# Side-chain replacements in a minibinder against a serine/threonine protein phosphatase

The starting design is a helical minibinder of 86 residues, modelled against the loops and strands of a serine/threonine protein phosphatase.

Target sequence, possibly a single domain: MQEAKNTARSLVRLGYDGLVYKTFRGHMAKERFEHEVRVLNYLQKQGCTFVPRVVETIPEDLFLVTTNCGKRVERLTEDKLRQIYAELEQYGVRHEDPYTRNVTYDLKLGRFCLIDFEFATILEQPDIGPPPPPPDPADQGPRGW

Starting binder sequence: QEAFASFLDPEQIRALKQMSSVDLQQLLEFLEADGDGEFFFASAAAAADDDDEDRELARAYIEKLKAVIKEILLERREKELRERQQ

The predicted pose of the binder on its target:
């Protein structure tokens, strides 16, 4: 199993089975876990195919298993970012962290995908979920809005 | 290779043709950086095992995808040059 992300807020590992294993920890970890699962399940019900699908959860461990949406891209134009994040909103979800770092490319789908929904807004239920973090200065790259 | 389109889903070809040349070039560079197919095995649920045959299929697919992108970019450049001659 390969480590993809290891921060104070989460550990993300890639399995050779093609699945993503995410453990939530740190500030508001339970709320972030519950909300990401809620948003992903909502998007699946709406028919959105370019996001992770929930495969398994272990709530007592704040442990989430999803499908893999591909490797993170390094660069996209601002127009392409806006297009991808606007497409998500057609399924009733605003991402709330609309940067290149949350965009992947899935070879099997042949398209760009979006990940990391712990702060996303379900537009018909806008008051549910943890508050988004303050803007991070390291995230001053292009925004897709 | 004139049959490149026969190796990709028609919907994928249409999506590529709708992308800007800048984004196509950025995607091409992204795919070229994954020369041994690690992108496919790290990011996709294709073969869960470490089978050399599955890796070779992934490399072949990535090479076909890169070839289609290069062909689209070349056709656009040739069309641009022809229009400039008019």
């Amino acid at each position: 199993m390969q480590e993809a992300k290891n921060t104070a807020r989460s550990l993300v590992r890639l399995g050779y089975d093609g699945l993503v294993y995410k453990t939530f920890r740190g500030h508001m970890a339970k709320e972030r876990f519950e909300h990401e699962v809620r948003v992903l399940n909502y998007l699946q019900k709406q028919g959105c195919t370019f996001v992770p699908r929930v495969v398994e959860t272990i709530p007592e461990d704040l442990f989430l298993v999803t499908t893999n949406c591909g490797k993170r891209v390094e660069r996209l134009t601002e127009d392409k970012l806006r297009q991808i994040y606007a497409e998500l909103e057609q399924y009733g979800v605003r991402h709330e962290d609309p940067y290149t770092r949350n965009v992947t490319y899935d070879l099997k789908l042949g398209r760009f995908c979006l990940i990391d929904f712990e702060f996303a807004t379900i537009l018909e239920q806008p008051d549910i979920g943890p508050p988004p973090p303050p803007p991070d200065p390291a995230d001053q790259g292009p925004r897709g809005w | 290779q004139e049959a490149f389109a026969s190796f990709l889903d028609p919907e994928q070809i249409r999506a590529l043709k709708q992308m800007s040349s800048v984004d196509l070039q950025q995607l091409l560079e992204f795919l070229e950086a994954d020369g041994d197919g690690e992108f496919f095995f790290a990011s996709a649920a294709a073969a869960a095992d470490d089978d050399d045959e599955d890796r070779e299929l992934a490399r072949a697919y990535i090479e076909k995808l890169k070839a289609v992108i290069k062909e689209i970019l070349l056709e656009r450049r040739e069309k641009e040059l022809r229009e400039r001659q008019q």

The binder's helix 3 runs along the target from Lys71 to Lys80, while helix 5 rests against target Tyr105 and Leu107. Helix 2 reaches the backbone of target Lys108, and helix 4 lies beside target Asp17 and Asn68. The structures and binding effects described here, however plausible, are computed predictions and not measurements.

Each variant is built on and compared with the reference, the best design so far.

## Leu27 to Ile

Leu27 to Ile likely makes the design a far looser binder than the starting reference. In helix 3, Leu27 rests against target Tyr105, whereas the variant has no reliably predicted pose. Isoleucine is similarly hydrophobic but branches closer to the backbone, which suggests that shape matters here. Leu27 stays.

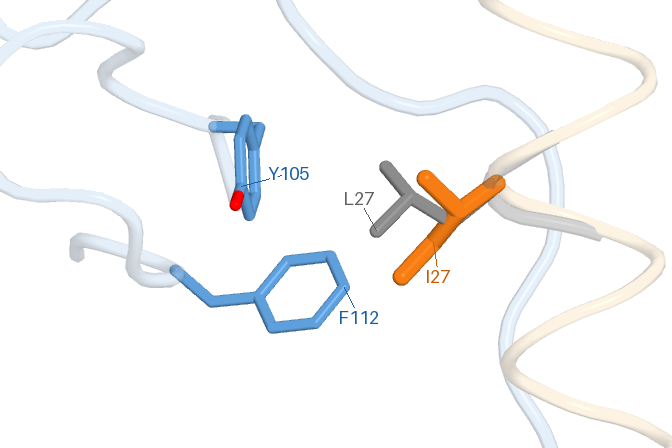
Leu27 to Ile on the reference pose, with the old side chain gray, the new one orange, and target Tyr105 and Phe112 blue. Dashes in these pictures mark polar contacts in a single prediction; the discussion ignores those that don't recur across predictions.

## Gln26 to Thr, Ser43 to Gly, Ala48 to Met and Asp49 to Ser

What these four replacements produce is much weaker predicted binding. In the reference, Gln26 in helix 3 meets target Arg75. In helix 4, the Ser43 backbone hydrogen-bonds to target Asn68 and Ala48 touches target Asp17, while loop residue Asp49 grazes target Tyr16. The variant cannot be placed with confidence. Glycine and threonine may destabilize the helices, but no single cause is isolated, and the set is dropped.

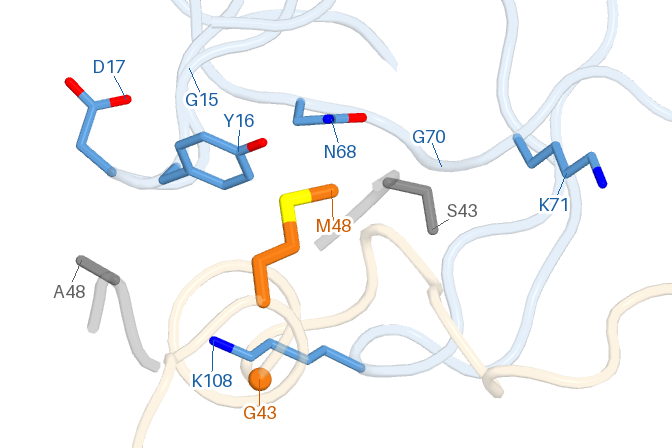
Ser43 to Gly and Ala48 to Met on the reference pose, with target Asp17, Asn68, Gly70 and Lys71.

## Gln12 to Trp, Phe40 to Tyr, Tyr61 to Val and Leu65 to Val

Introduced together, these replacements are a large setback for predicted binding. In the reference, Gln12 in helix 2 and Tyr61 in helix 5 hydrogen-bond to the target backbone at Lys108 and Leu107, respectively. Binder Phe40 and Leu65 lean on target Leu107 and Tyr105. No dependable pose emerges for the variant, perhaps because the valines fall short and tryptophan cannot mimic glutamine. None is kept.

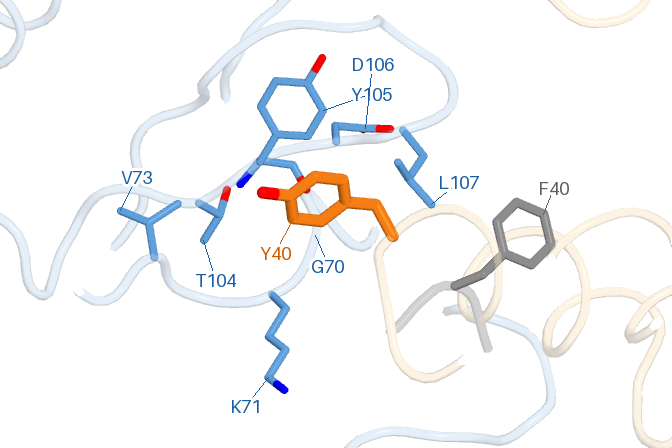
Phe40 to Tyr on the reference pose, with target Lys71, Tyr105 and Leu107.

## Leu65 to Arg

The variant assessed here is Leu65 to Arg, and its predicted binding is stronger than that of the reference. From helix 5, leucine only rests on target Tyr105. Arginine keeps that contact and adds hydrogen bonds to the tyrosine and to the backbone of target Leu107. Its long stem and polar tip seem to suit this partly polar patch, even though binder Ser43 loses its hold on target Asn68 and Gly70. This variant becomes the reference.

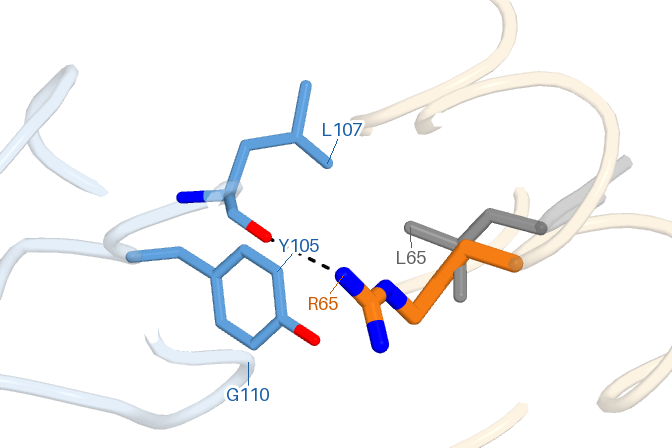
Leu65 to Arg, with target Tyr105, Leu107 and Gly110.

## Met19 to Phe, Gln26 to Met, Phe39 to Asp and Ile62 to Leu

For the modelled complex, this combination is an affinity-reducing change. In the binder's loops, Phe19 reaches target Lys80 as well as Phe112, and Asp39 adds a salt bridge to the existing contact with target Lys71. Binder Met26 extends beyond target Arg75 to Leu76 and Thr77, and Leu62 in helix 5 still touches target Leu107. The pose shifts, and the added contacts do not explain the decline. The reference stands.

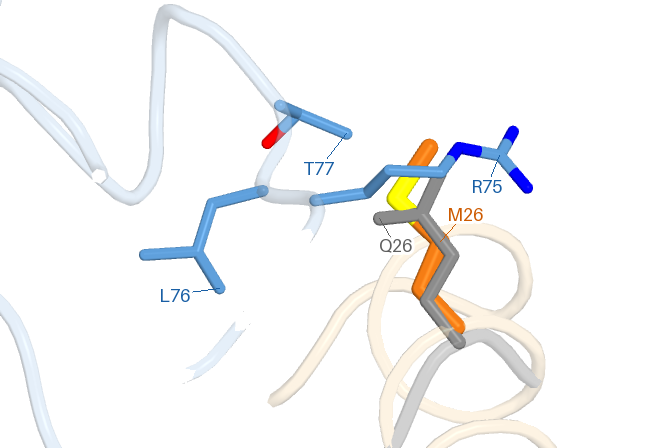
Gln26 to Met, with target Arg75, Leu76 and Thr77.

## Arg65 to Tyr

Arg65 to Tyr likely makes the binder much looser than the reference. The new ring still hydrogen-bonds to target Tyr105 and lies against both it and Leu107. However, the bond to the target's Leu107 backbone disappears, and binder Gln12 leaves target Gly110. A rigid ring may be unable to reach the backbone as flexible arginine does. Arg65 stays.

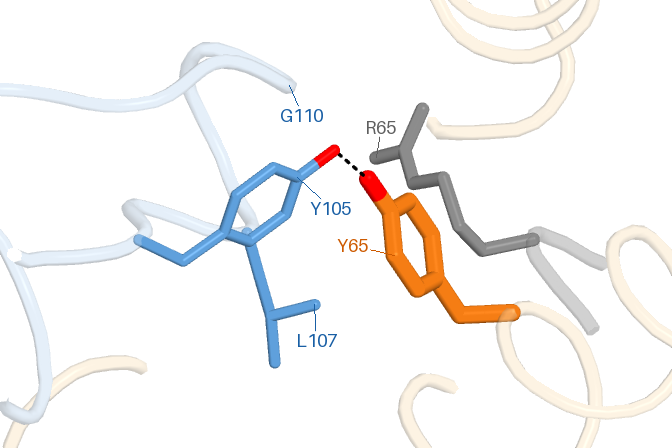
Arg65 to Tyr, with target Tyr105, Leu107 and Gly110.

## Leu16 to Phe, Leu31 to Tyr, Phe41 to Leu and Ile62 to Val

What this set produces is far weaker computed binding. Binder Leu16 and Leu31, in helices 2 and 3, hardly reach the target. Phe41 in helix 4 covers target Leu107 and Lys108, and Ile62 in helix 5 meets the same leucine. The variant's placement is uncertain. Enlarging some hydrophobic residues while shrinking others may disturb the binder's own packing, and the set is discarded.

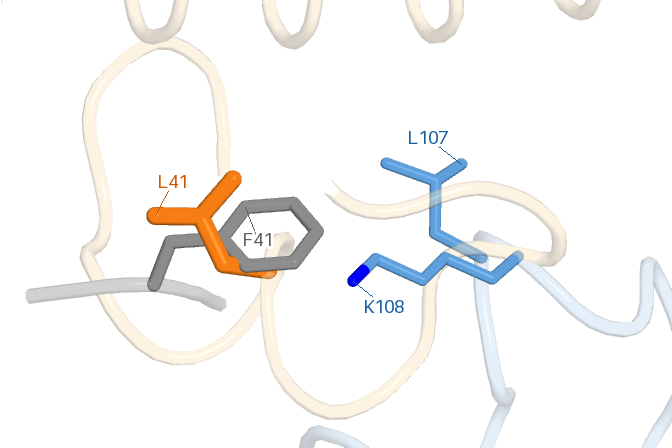
Phe41 to Leu on the reference pose, with target Leu107 and Lys108.

## Phe40 to His

Introduced into this binder, Phe40 to His is a roughly neutral change for predicted binding. The loop phenylalanine sits against target Leu107, while the smaller, more polar histidine only brushes target Lys71. The lost contact appears dispensable in this reference, possibly because other binder residues also cover the leucine. Phe40 is retained.

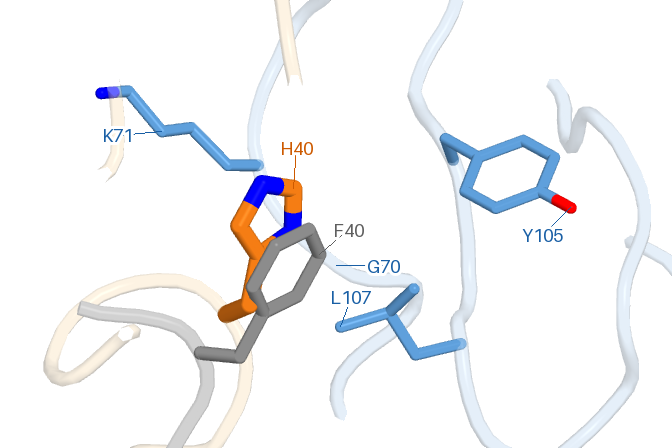
Phe40 to His, with target Gly70, Lys71, Tyr105 and Leu107.

## Met19 to Gly

Here it is Met19 to Gly that is assessed, and its predicted binding is far weaker than that of the reference. Met19 reaches from a binder loop onto target Phe112, and with glycine no trustworthy pose is found. Removing the side chain probably uncovers the aromatic ring and loosens the loop. Met19 stays.

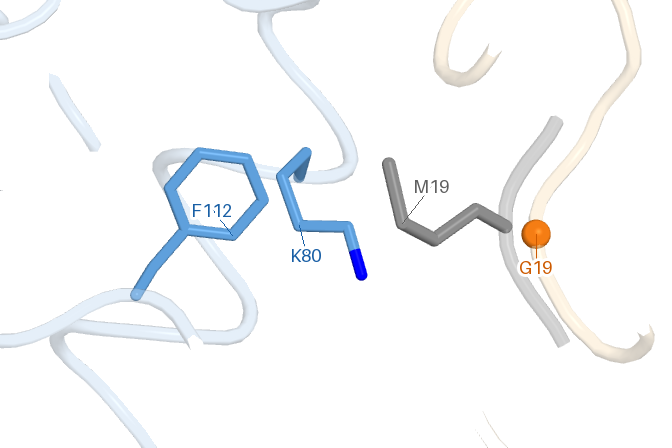
Met19 to Gly, with target Lys80 and Phe112.

## Asp23 to Ser

For the complex, Asp23 to Ser is predicted to be a strongly affinity-reducing change. Asp23 in helix 3 hydrogen-bonds to both the backbone and side chain of target Thr77 and lies against target Lys80. The variant lacks a convincing pose. Serine is shorter and uncharged, so it may be unable to span the same partners. Asp23 is kept.

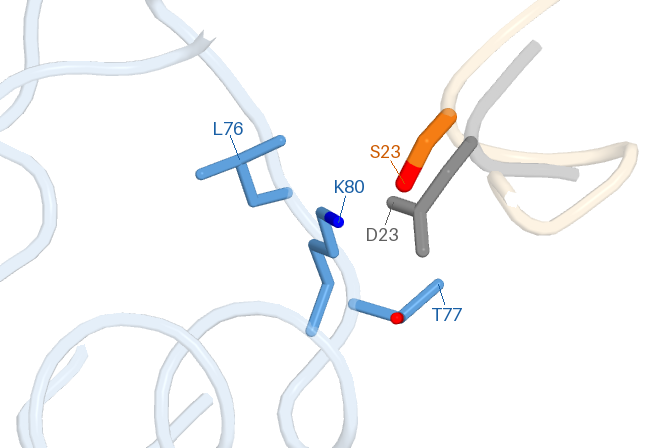
Asp23 to Ser on the reference pose, with target Leu76, Thr77 and Lys80.

## Gln12 to Lys, Asp23 to Trp, Tyr61 to Trp and Ile62 to Tyr

These replacements likely make the binder far looser than the reference. There, binder Gln12 bonds to the target backbone at Lys108 and Leu109, binder Asp23 holds target Thr77, and binder Tyr61 and Ile62 touch target Leu107. No clear arrangement is predicted afterward. Lost hydrogen bonds and aromatic crowding are both plausible but cannot be separated. The reference is unchanged.

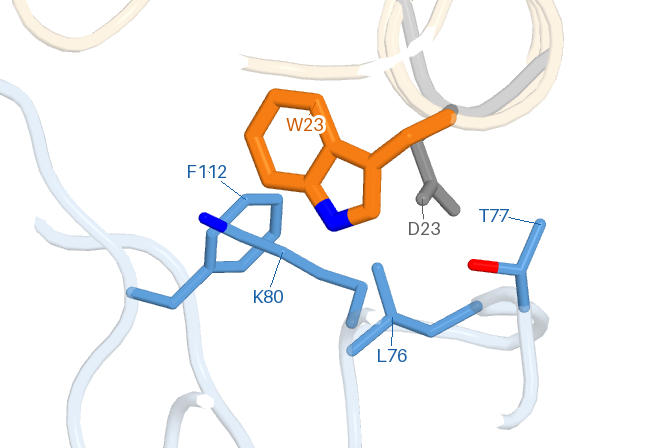
Asp23 to Trp on the reference pose, with target Leu76, Thr77, Lys80 and Phe112.

## Asp23 to Asn

What Asp23 to Asn produces is much weaker modelled binding. Asparagine is nearly the size of the aspartate that bonds to target Thr77, yet the binder can no longer be positioned reliably. Together with the serine result, this points to the carboxylate, which accepts hydrogen bonds on both oxygens and complements the positive charge of target Lys80. Asp23 stays.

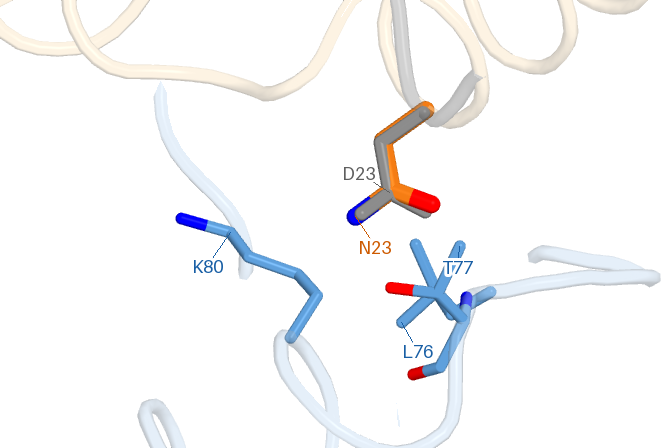
Asp23 to Asn on the reference pose, with target Leu76, Thr77 and Lys80.

## Ala44 to Phe

Introduced into helix 4, Ala44 to Phe is an improvement for predicted binding. Alanine only skims target Tyr16 and Gly18, whereas phenylalanine, in a shifted pose, settles against target Leu107 and Lys108. Binder Glu38, Phe41 and Ala42 also gain contact with target Lys71, Tyr16 and Gly70, respectively. The ring probably buries the leucine and the lysine's hydrocarbon stem, though the shift may contribute too. This variant becomes the reference.

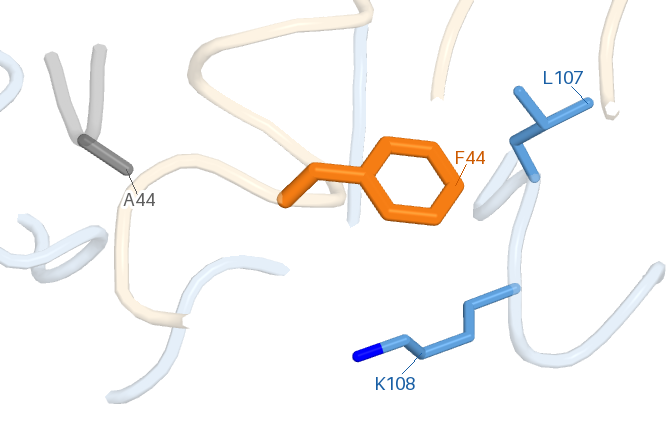
Ala44 to Phe, with the previous binder laid onto the new pose beside target Leu107 and Lys108.

## Asp34 to Asn, Phe39 to Ala, Ser43 to Leu and Asp51 to Pro

These four replacements are assessed together, and their predicted binding is stronger than that of the reference. In helix 4, Ser43 scarcely meets target Asp106, Leu107 and Lys108, while Leu43 nestles against them and against target Asn68 and Gly70. In helix 3, Asn34 exchanges a salt bridge with target Lys71 for a hydrogen bond and packing. Loop residue Ala39 keeps target Lys71 but gives up Tyr105 and Leu107, and position 51 in helix 5 makes no lasting contact either way.

Elsewhere, binder Phe40 gains target Lys71 and Leu107, and binder Leu27 gains target Phe112, while binder Glu38 and Ala42 lose their recent contacts. Fuller packing may explain the gain, but no replacement can be credited alone. All four enter the reference.

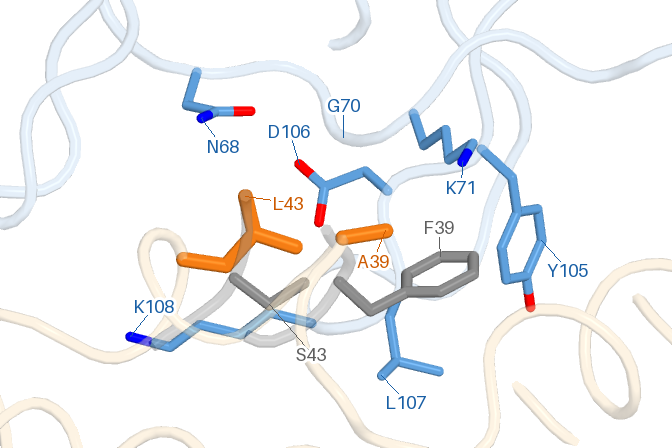
Ser43 to Leu and Phe39 to Ala, with target Asn68, Gly70, Lys71 and Tyr105 through Lys108.

## Asn34 to Gln, Phe44 to Asp, Ala45 to Tyr and Arg65 to Ser

For the modelled complex, this set is a sharply affinity-reducing change. As the pose shifts, binder Gln34 keeps a hydrogen bond to target Lys71, and binder position 45 moves from target Asp17 to Lys108. Binder Asp44 abandons target Leu107 and Lys108, and binder Ser65 has no stable contact. Losing the ring and the arginine, each favorable on its own earlier, probably accounts for much of the decline. The set is dropped.

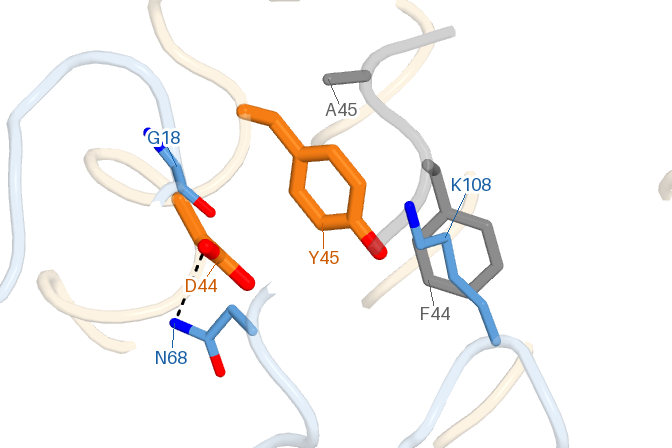
Phe44 to Asp and Ala45 to Tyr, with the previous binder laid onto the new pose beside target Gly18, Asn68 and Lys108.

## Gln12 to Arg

Gln12 to Arg likely makes the binder much looser than the reference. From helix 2, glutamine hydrogen-bonds to the target backbone at Lys108 and Leu109 and fits against target Gly110. The variant yields no well-defined pose. Arginine may be too long for this turn, and its charge may be unwelcome near the target's lysine. Gln12 stays.

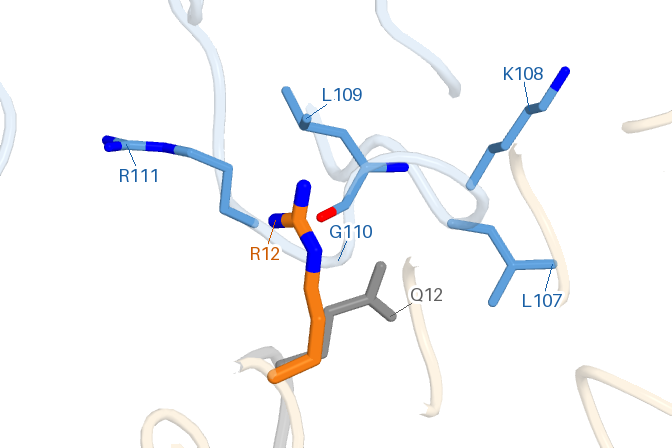
Gln12 to Arg on the reference pose, with target Leu107 through Arg111.

## Phe40 to His in the current reference

What Phe40 to His now produces is far weaker predicted binding. Here the loop phenylalanine touches both target Lys71 and Leu107, and the histidine variant cannot be placed reliably. The same replacement is about neutral in the earlier reference, so the ring seems to matter more after the neighboring changes, perhaps because binder Phe39 is gone. Phe40 is kept.

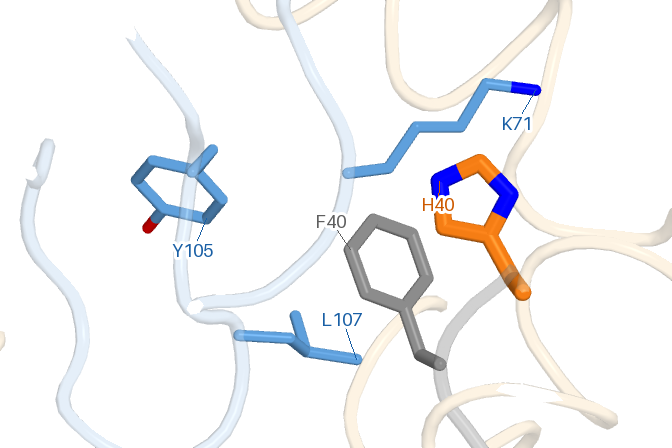
Phe40 to His on the reference pose, with target Lys71, Tyr105 and Leu107.

## The final design and what the target favors

The best design overall carries Asp34 to Asn, Phe39 to Ala, Ser43 to Leu, Ala44 to Phe, Asp51 to Pro and Leu65 to Arg. Its interface is confidently modelled, and its predicted binding is far better than that of the starting design.

Final binder sequence: QEAFASFLDPEQIRALKQMSSVDLQQLLEFLEANGDGEAFFALFAAAADDPDEDRELARAYIEKRKAVIKEILLERREKELRERQQ

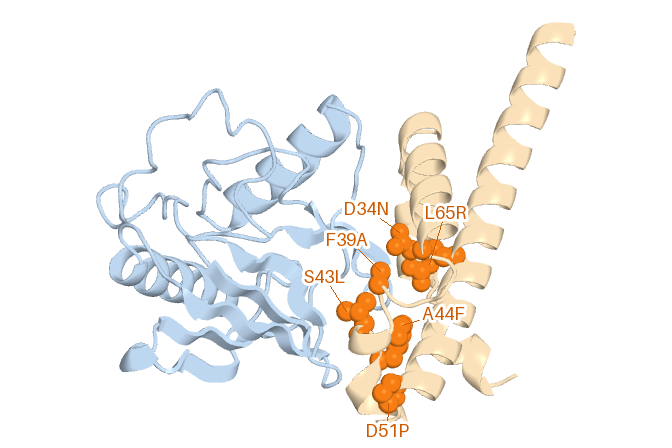
The final complex, with the target pale blue, the binder pale orange and side chains that differ from the start as orange spheres.

The predictions favor hydrophobic cover around target Leu107 and Lys108, supplied by a ring at binder position 44 and, in the final setting, another at 40. Binder Leu43 fits this picture, although it is tested only in combination. Near target Phe112 and Tyr105, methionine at binder position 19 and leucine at 27 are preferred to the alternatives tried.

They also favor polar side chains that reach the target's backbone: binder Gln12 at target Lys108 and Leu109, negatively charged binder Asp23 at target Thr77, and binder Arg65 at target Leu107, with a further bond to target Tyr105. The changes to avoid in the binder are neutralizing position 23, stripping the side chain from 19, moving the branch at 27, and placing arginine at 12 or tyrosine at 65. Added contacts alone do not ensure better predicted binding, and a replacement tolerated in one design may be costly once its neighbors change.